The binder covers a surface of the Methanocella DUF2007 domain-containing protein that runs from the C-terminal helix, across a loop and an exposed strand, to a group of charged helical residues. It is a 63-residue minibinder whose helix 1 lies along the target's C-terminal helix, while helix 2 follows the strand. All structures and binding outcomes described here are computed rather than measured.

Target sequence: MEVVYFYEEKDKKSVDKLLEEEFFKRLGPSAREAALMGTARKSGYYLYVKAEDPEKMKEALRRIEESKLPLAKLSGDEERQVLDYVHKEEEEAASGMGAIFG

Starting binder sequence: GKSIEETIEIIKQIILELFRLIVQVRHALKLNGGRIDKIVRREIKSQAKTSYYKIENLIERLD

Every change is made in the binder, and each mutant is compared with the parent, the best design at that point.

The predicted effect of K45->E with Q47->K, both in helix 2, is unfavorable. Position 45 makes no lasting contact with the target in either form. Q47 hydrogen-bonds to target S30 and the backbone of target A31, whereas the lysine gives up these bonds and lies against target R32. Repulsion between the positive charges is a plausible cause, although the changes are not tested separately. The starting design remains the parent.

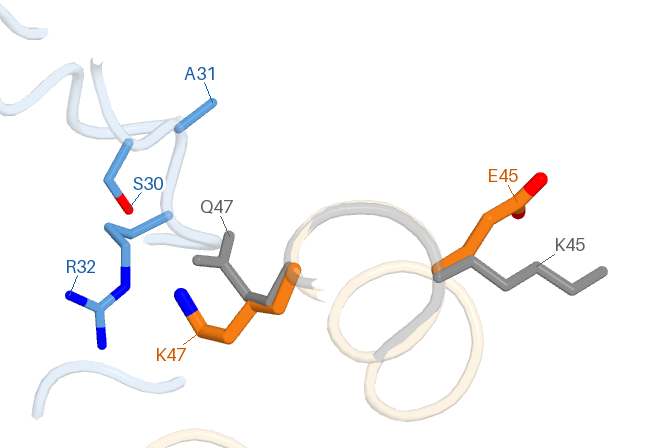
Q47->K and K45->E are shown with target S30, A31 and R32, with old side chains gray, new ones orange and target residues blue. Each close-up shows one of several predicted models, with close polar atoms joined by dashes; the text follows the consensus of the predictions, so the two can differ.

With Q24->D in helix 1 and Y53->I in helix 2, the binder's predicted hold on the target loosens. Q24 rests against target R32; the aspartate forms a salt bridge with it but also sits beside the negative charge of target E89. I53 still touches target K25 but lacks the tyrosine's hydrogen bond and packing with target E20. Either change could be responsible, and neither is kept.

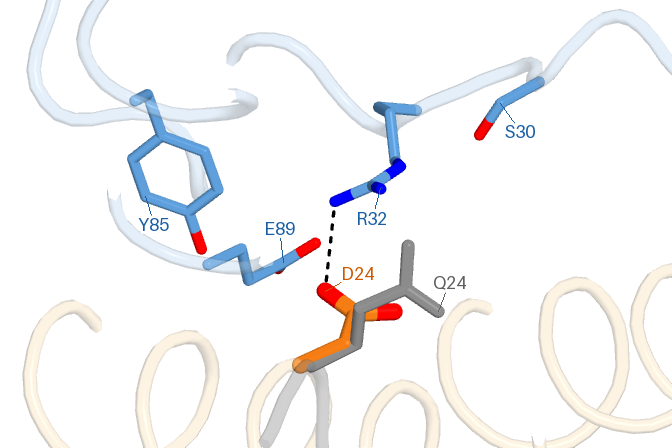
Q24->D is shown with target S30, R32, Y85 and E89.

For the mutant carrying V23->K and N57->W, binding is expected to fall far below that of the parent. V23, in helix 1, fits against E89, E92 and A93 of the target's C-terminal helix, and the lysine no longer packs with E89. In helix 2, the tryptophan stays against target R26 but loses the asparagine's hydrogen bonds to the backbone of target K25 and R26. The salt bridge from binder E60 to target R26 also disappears. Disturbing a compact hydrophobic contact and a polar anchor together may explain the size of the loss, and the pair is rejected.

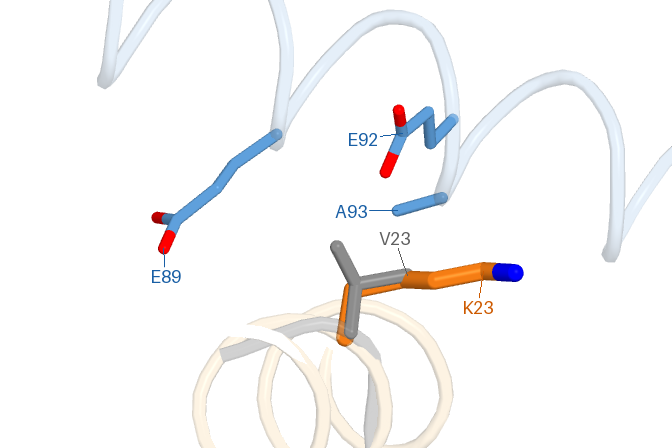
V23->K is shown with target E89, E92 and A93.

The consequence of Q47->Y with Y53->D is that predicted binding worsens. Y47 trades the hydrogen bonds to target S30 and A31 for packing against target R32, and binder E43 loses its salt bridge to that arginine. D53 only grazes target K25 and has no contact with target E20. The ring may be too bulky at position 47, or an acid may be unwelcome near target E20. The parent is retained.

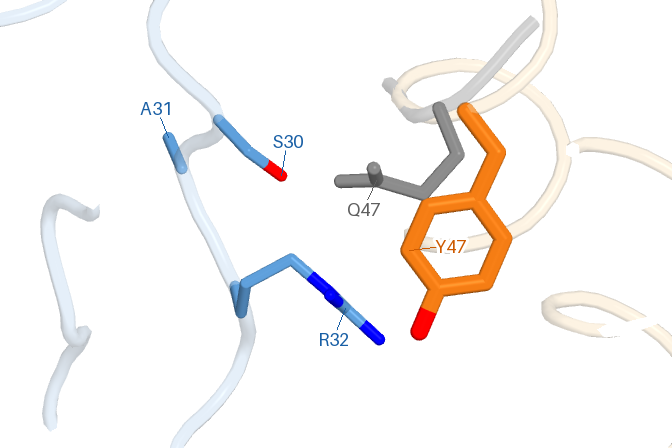
Q47->Y is shown with target S30, A31 and R32.

If E60->H is made, binding is predicted to be essentially untouched. The glutamate, near the end of helix 2, forms a salt bridge with target R26, which the histidine scarcely reaches. Binder N57 also loses its bond to the backbone of target K25. This peripheral ion pair apparently contributes little, as is common where water competes for charged groups. The parent keeps E60.

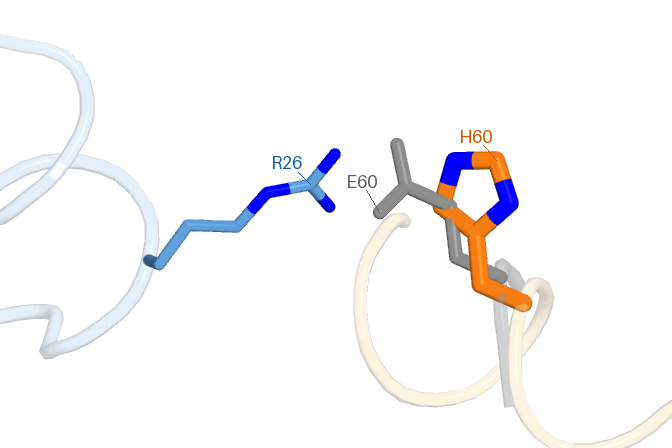
E60->H is shown with target R26.

Y53->N leaves modelled binding about as it is. The shorter asparagine loses the hydrogen bond and packing with target E20 and makes only marginal contact with target K25. The tyrosine's contacts therefore seem dispensable, and their loss alone is unlikely to explain the weaker predictions for the I53 and D53 mutants. The change is not adopted.

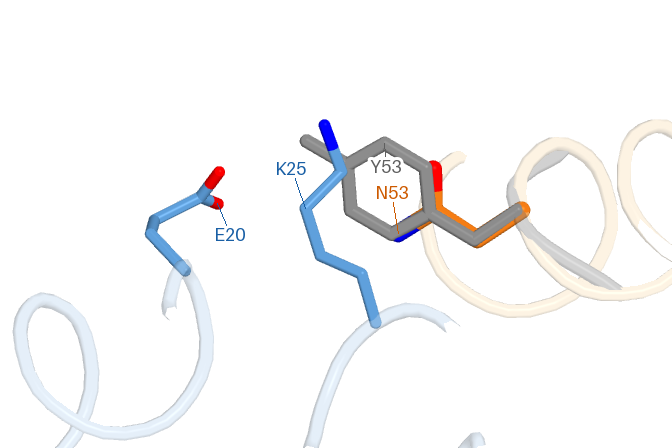
Y53->N is shown with target E20 and K25.

Q24->N has no appreciable effect on predicted binding. Shortening the amide side chain reduces its packing against target R32 to a glancing contact with target R32 and E89. Elsewhere, binder Q47 settles against target R32, and binder R26 pairs with target E92. A shorter neutral residue appears to be tolerated here, but the parent keeps Q24.

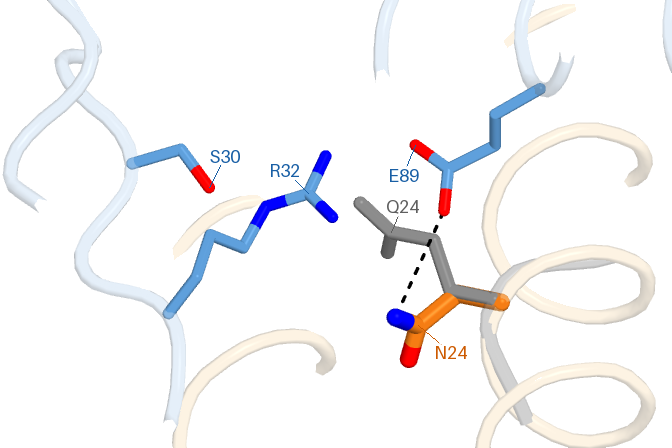
Q24->N is shown with target S30, R32 and E89.

With H27->M in helix 1, the modelled hold on the target tightens. The histidine lies against target Y85 and hydrogen-bonds to target E92. Methionine gives up that bond but spreads across target Y85, K88 and E89, while binder Q24 gains contact with target E89 and binder V40 with target L36. A flexible nonpolar side chain probably suits this patch because the aromatic ring and the hydrocarbon stems of the charged residues form a partly hydrophobic surface. This mutant becomes the parent.

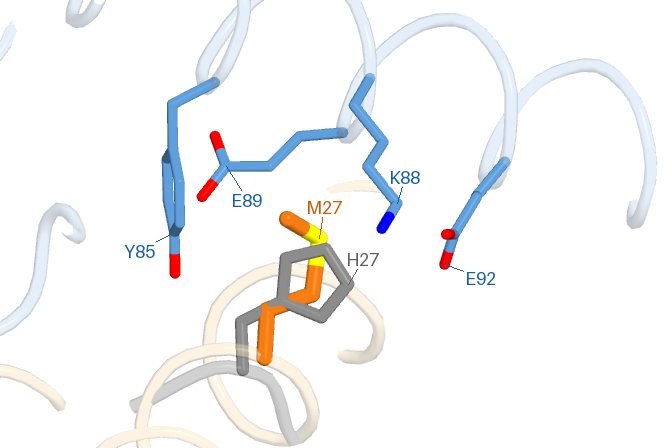
H27->M is shown with target Y85, K88, E89 and E92.

Once K49->A and K54->F are introduced into helix 2, binding is expected to decrease relative to the parent. K49 forms a salt bridge with target E20 and K54 lies over target G28, but neither replacement keeps a stable contact. The hydrogen bonds from binder Y53 to target E20 and from binder N57 to the backbone of target R26 are lost too. One or both lysines probably help seat this part of the helix, and both are retained.

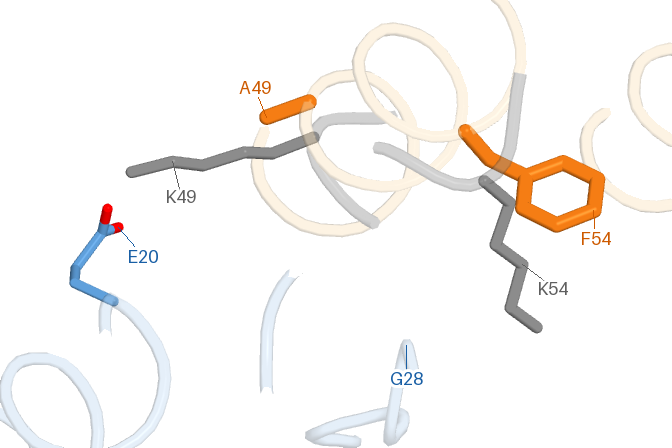
K49->A and K54->F are shown with target E20 and G28.

The consequence of R20->K in helix 1 with Q47->L in helix 2 is that predicted binding improves. Position 20 touches target A93 before and after. Leucine replaces the glutamine's hydrogen bonds to target S30 and A31 with packing against target R32, which binder Q24 no longer touches, and binder S46 now bonds to the backbone of target A31. Leucine may suit the arginine's hydrocarbon stem because it has neither the charge of lysine nor the bulk of tyrosine, though its contribution is not isolated from that of K20. Both changes are carried forward.

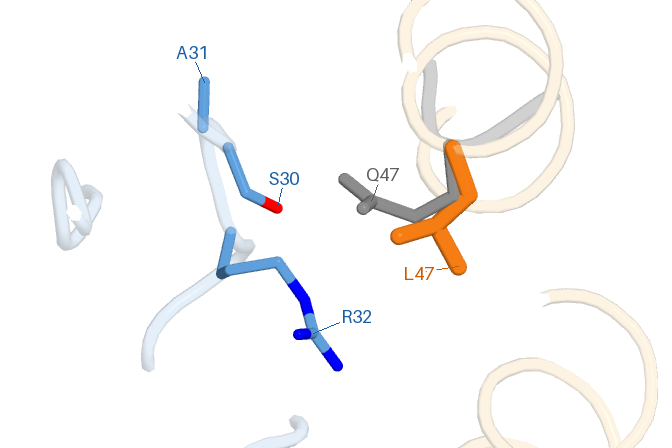
Q47->L is shown with target S30, A31 and R32.

If I15->R and Q24->R are made in helix 1, binding is predicted to be compromised. I15 sits against the hydrophobic target residues M97 and F101, and the arginine that replaces it finds no lasting partner. R24 adds a salt bridge to the existing contact with target E89 but brings positive charge close to target R32. Like aspartate, it meets both an opposite and a like charge at this site. Lost hydrophobic packing, repulsion or both may account for the result, and the pair is discarded.

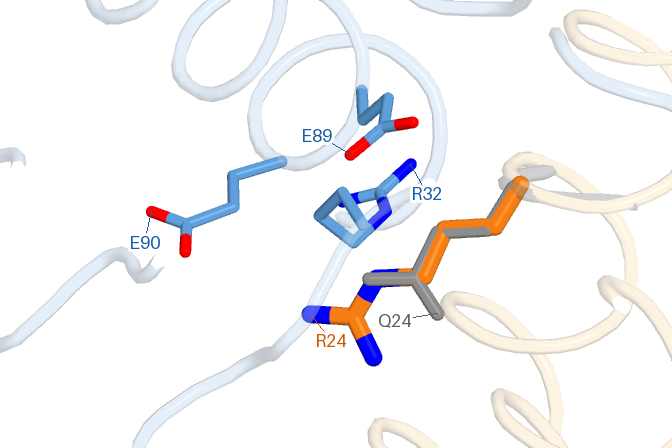
Q24->R is shown with target R32, E89 and E90.

L31->E leaves computed binding much as it is. At the end of helix 1, the leucine touches target Y85 and the target loop residues L36, M37 and G38. Glutamate retains only the contacts with L36 and Y85, while the backbone of binder M27 gains a hydrogen bond to target Y85. The site may be open enough for the charge to remain in water. L31 stays in the parent.

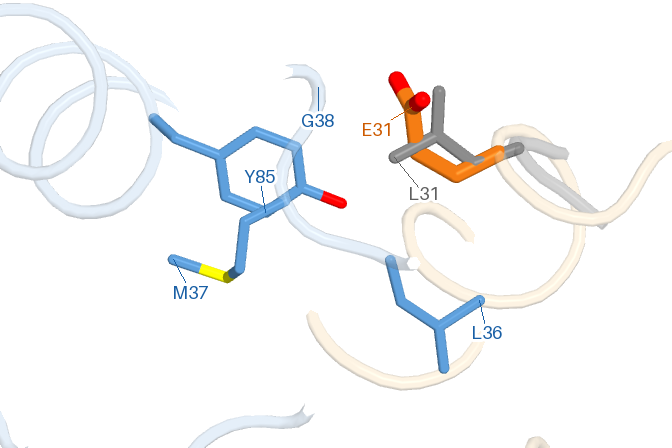
L31->E is shown with target L36, M37, G38 and Y85.

The predicted effect of R26->K in binder helix 1 is negligible. Lysine forms the same salt bridge with target E92 as arginine, and the surrounding contacts are undisturbed. Either positive side chain appears to serve, and the parent keeps its arginine.

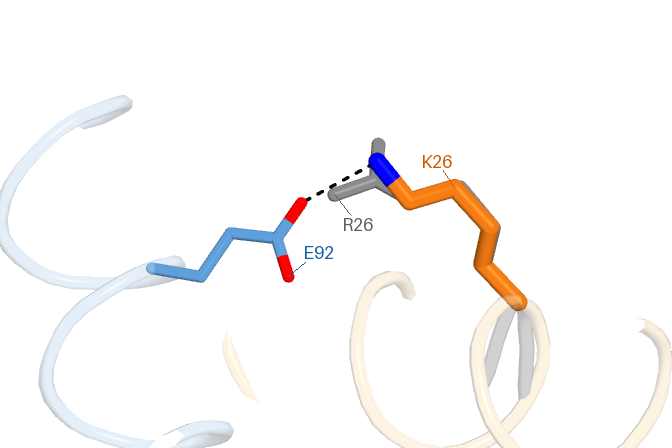
Binder R26->K is shown with target E92.

With T50->F and E60->Y in helix 2, the predicted hold on the target is essentially unchanged. T50 only brushes target G28 and P29, whereas phenylalanine lies against target L19, S30 and A31. Y60 replaces the salt bridge to target R26 with packing. Binder K54 gains a hydrogen bond to the backbone of target G28, but those from binder R42 to target Y45 and from binder S46 to target A31 disappear. Gains and losses may cancel, and neither change is adopted.

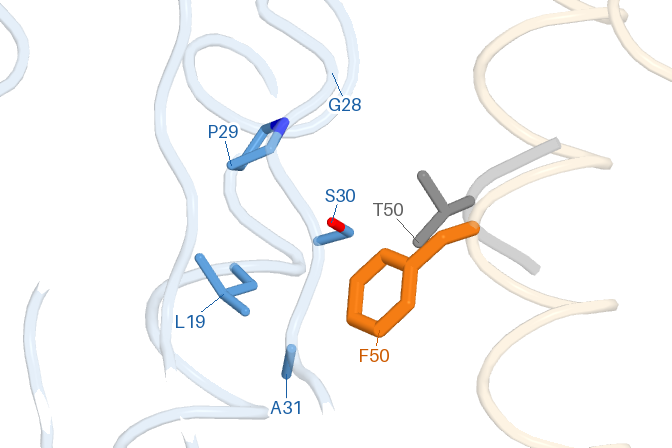
T50->F is shown with target L19, G28, P29, S30 and A31.

For the mutant carrying F19->I and E43->T, binding is expected to stay level with the parent. F19, in helix 1, spans target A93, G96, M97 and I100, of which isoleucine reaches only A93 and M97. E43, in helix 2, forms a salt bridge with target R32 and a hydrogen bond to the backbone of target E33, but also lies near the negative charge of E33. Threonine keeps only its contact with target L36, so relief of repulsion may offset the lost bonds. The parent stands.

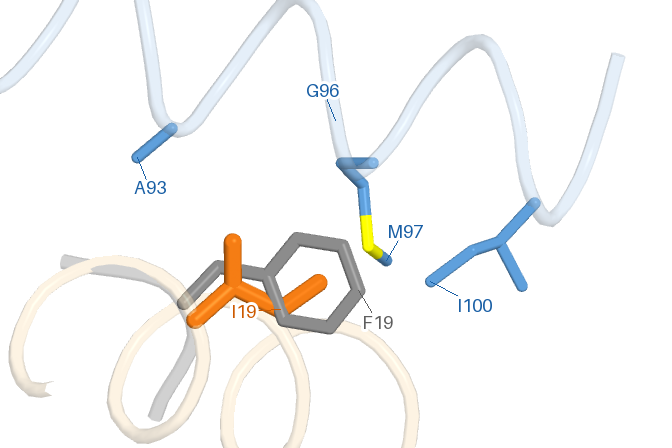
F19->I is shown with target A93, G96, M97 and I100.

I15->F leaves predicted binding about where it is. The ring contacts target M97 and F101 just as the isoleucine does, and nothing shifts elsewhere. Together with the loss of these contacts in the R15 mutant, this suggests that hydrophobic character matters more here than exact shape. I15 is retained.

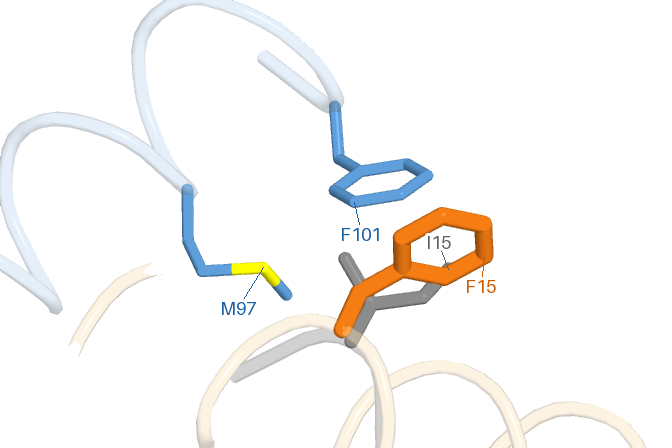
I15->F is shown with target M97 and F101.

The predicted effect of E43->A with S46->D, both in helix 2, is favorable. Alanine gives up the salt bridge to target R32 and the backbone bond to target E33, but still touches E33 without bringing a like charge to it. D46 exchanges the serine's bond to the backbone of target A31 for a salt bridge with target K12, although the acidic target residues D16 and E33 are nearby. Binder R42 now packs against target E33, and binder T50 engages target S30 and the backbone of target P29. The new ion pair and a closer fit along the strand may both contribute, but neither change is tested alone. Both enter the parent.

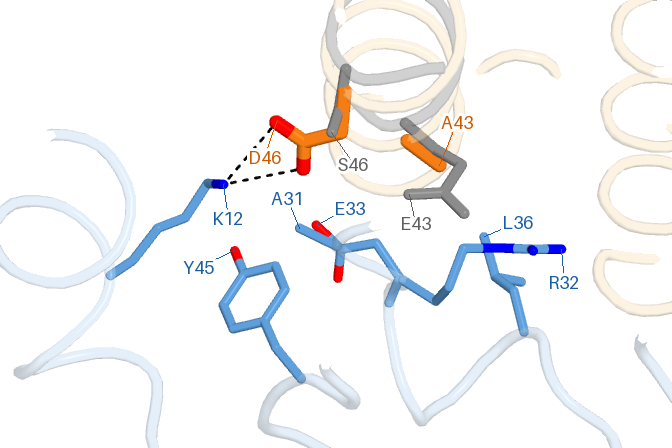
E43->A and S46->D are shown with target K12, A31, R32, E33, L36 and Y45.

When F19->I is made on its own, predicted binding holds. Isoleucine again keeps target A93 and M97 while losing target G96 and I100. The ring's extra reach seems to add little as long as a hydrophobic residue covers the center of this patch. The parent keeps F19.

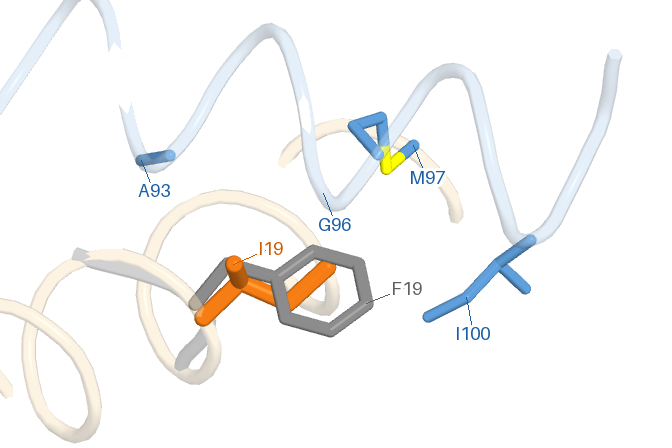
F19->I is shown beside target A93, G96, M97 and I100.

If F19->I is combined with L31->A, binding is predicted to be largely untouched. Here I19 reaches target A93, M97 and I100, missing only G96. A31 keeps contact with target L36 but not target M37 or Y85. Binder A28 loses target L36, while the backbone of binder M27 gains a bond to target Y85. As with the glutamate at position 31, the full leucine side chain appears unnecessary. Neither change is carried forward.

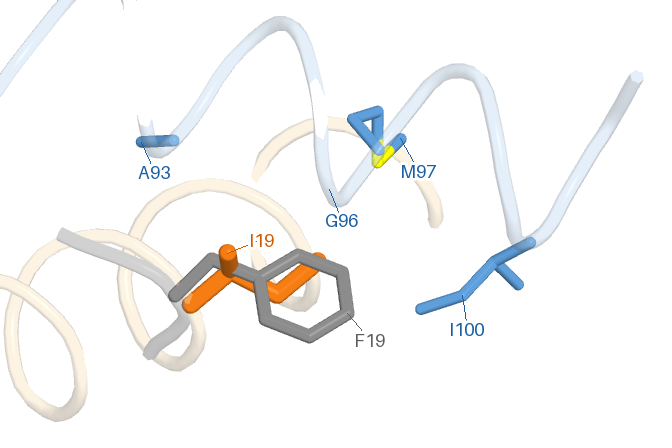
F19->I is drawn with target A93, G96, M97 and I100.

The best design overall carries R20->K, H27->M, E43->A, S46->D and Q47->L. Its predicted binding is far better than that of the starting design, and its interface is modelled with confidence.

Final binder sequence: GKSIEETIEIIKQIILELFKLIVQVRMALKLNGGRIDKIVRRAIKDLAKTSYYKIENLIERLD

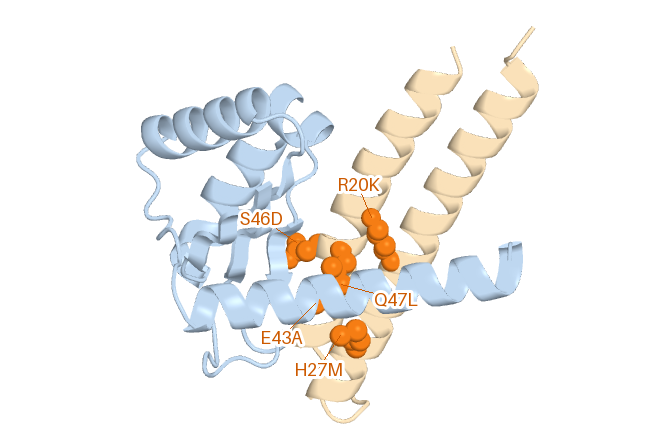
The final complex is shown with the target pale blue, the binder pale orange and the side chains that differ from the start as orange spheres.

Along binder helix 1, the predictions favor a hydrophobic face against the target's C-terminal helix. This means isoleucine or phenylalanine at positions 15 and 19 for the patch around target A93, M97 and F101, valine retained at 23, and methionine at 27 against target Y85, K88 and E89. The methionine is the only gain traced to a single change. A neutral amide suits position 24, between target R32 and E89, and either arginine or lysine serves at 26.

Along helix 2, the predictions favor a small residue at 43 together with aspartate at 46 facing target K12, and leucine at 47 against target R32, tested only alongside lysine at 20. They also support keeping binder K49, K54 and N57, while binder R42 bridges target E9 and E33 but is never varied. Positions 31, 50, 53 and 60 each tolerate at least one substitution without predicted gain. The choices to avoid, all inferred from paired changes, are charge at binder positions 15, 23 and 24, lysine or tyrosine at 47, nonpolar replacements for both lysines at 49 and 54, and a bulky ring at 57 in place of hydrogen bonds to the target backbone.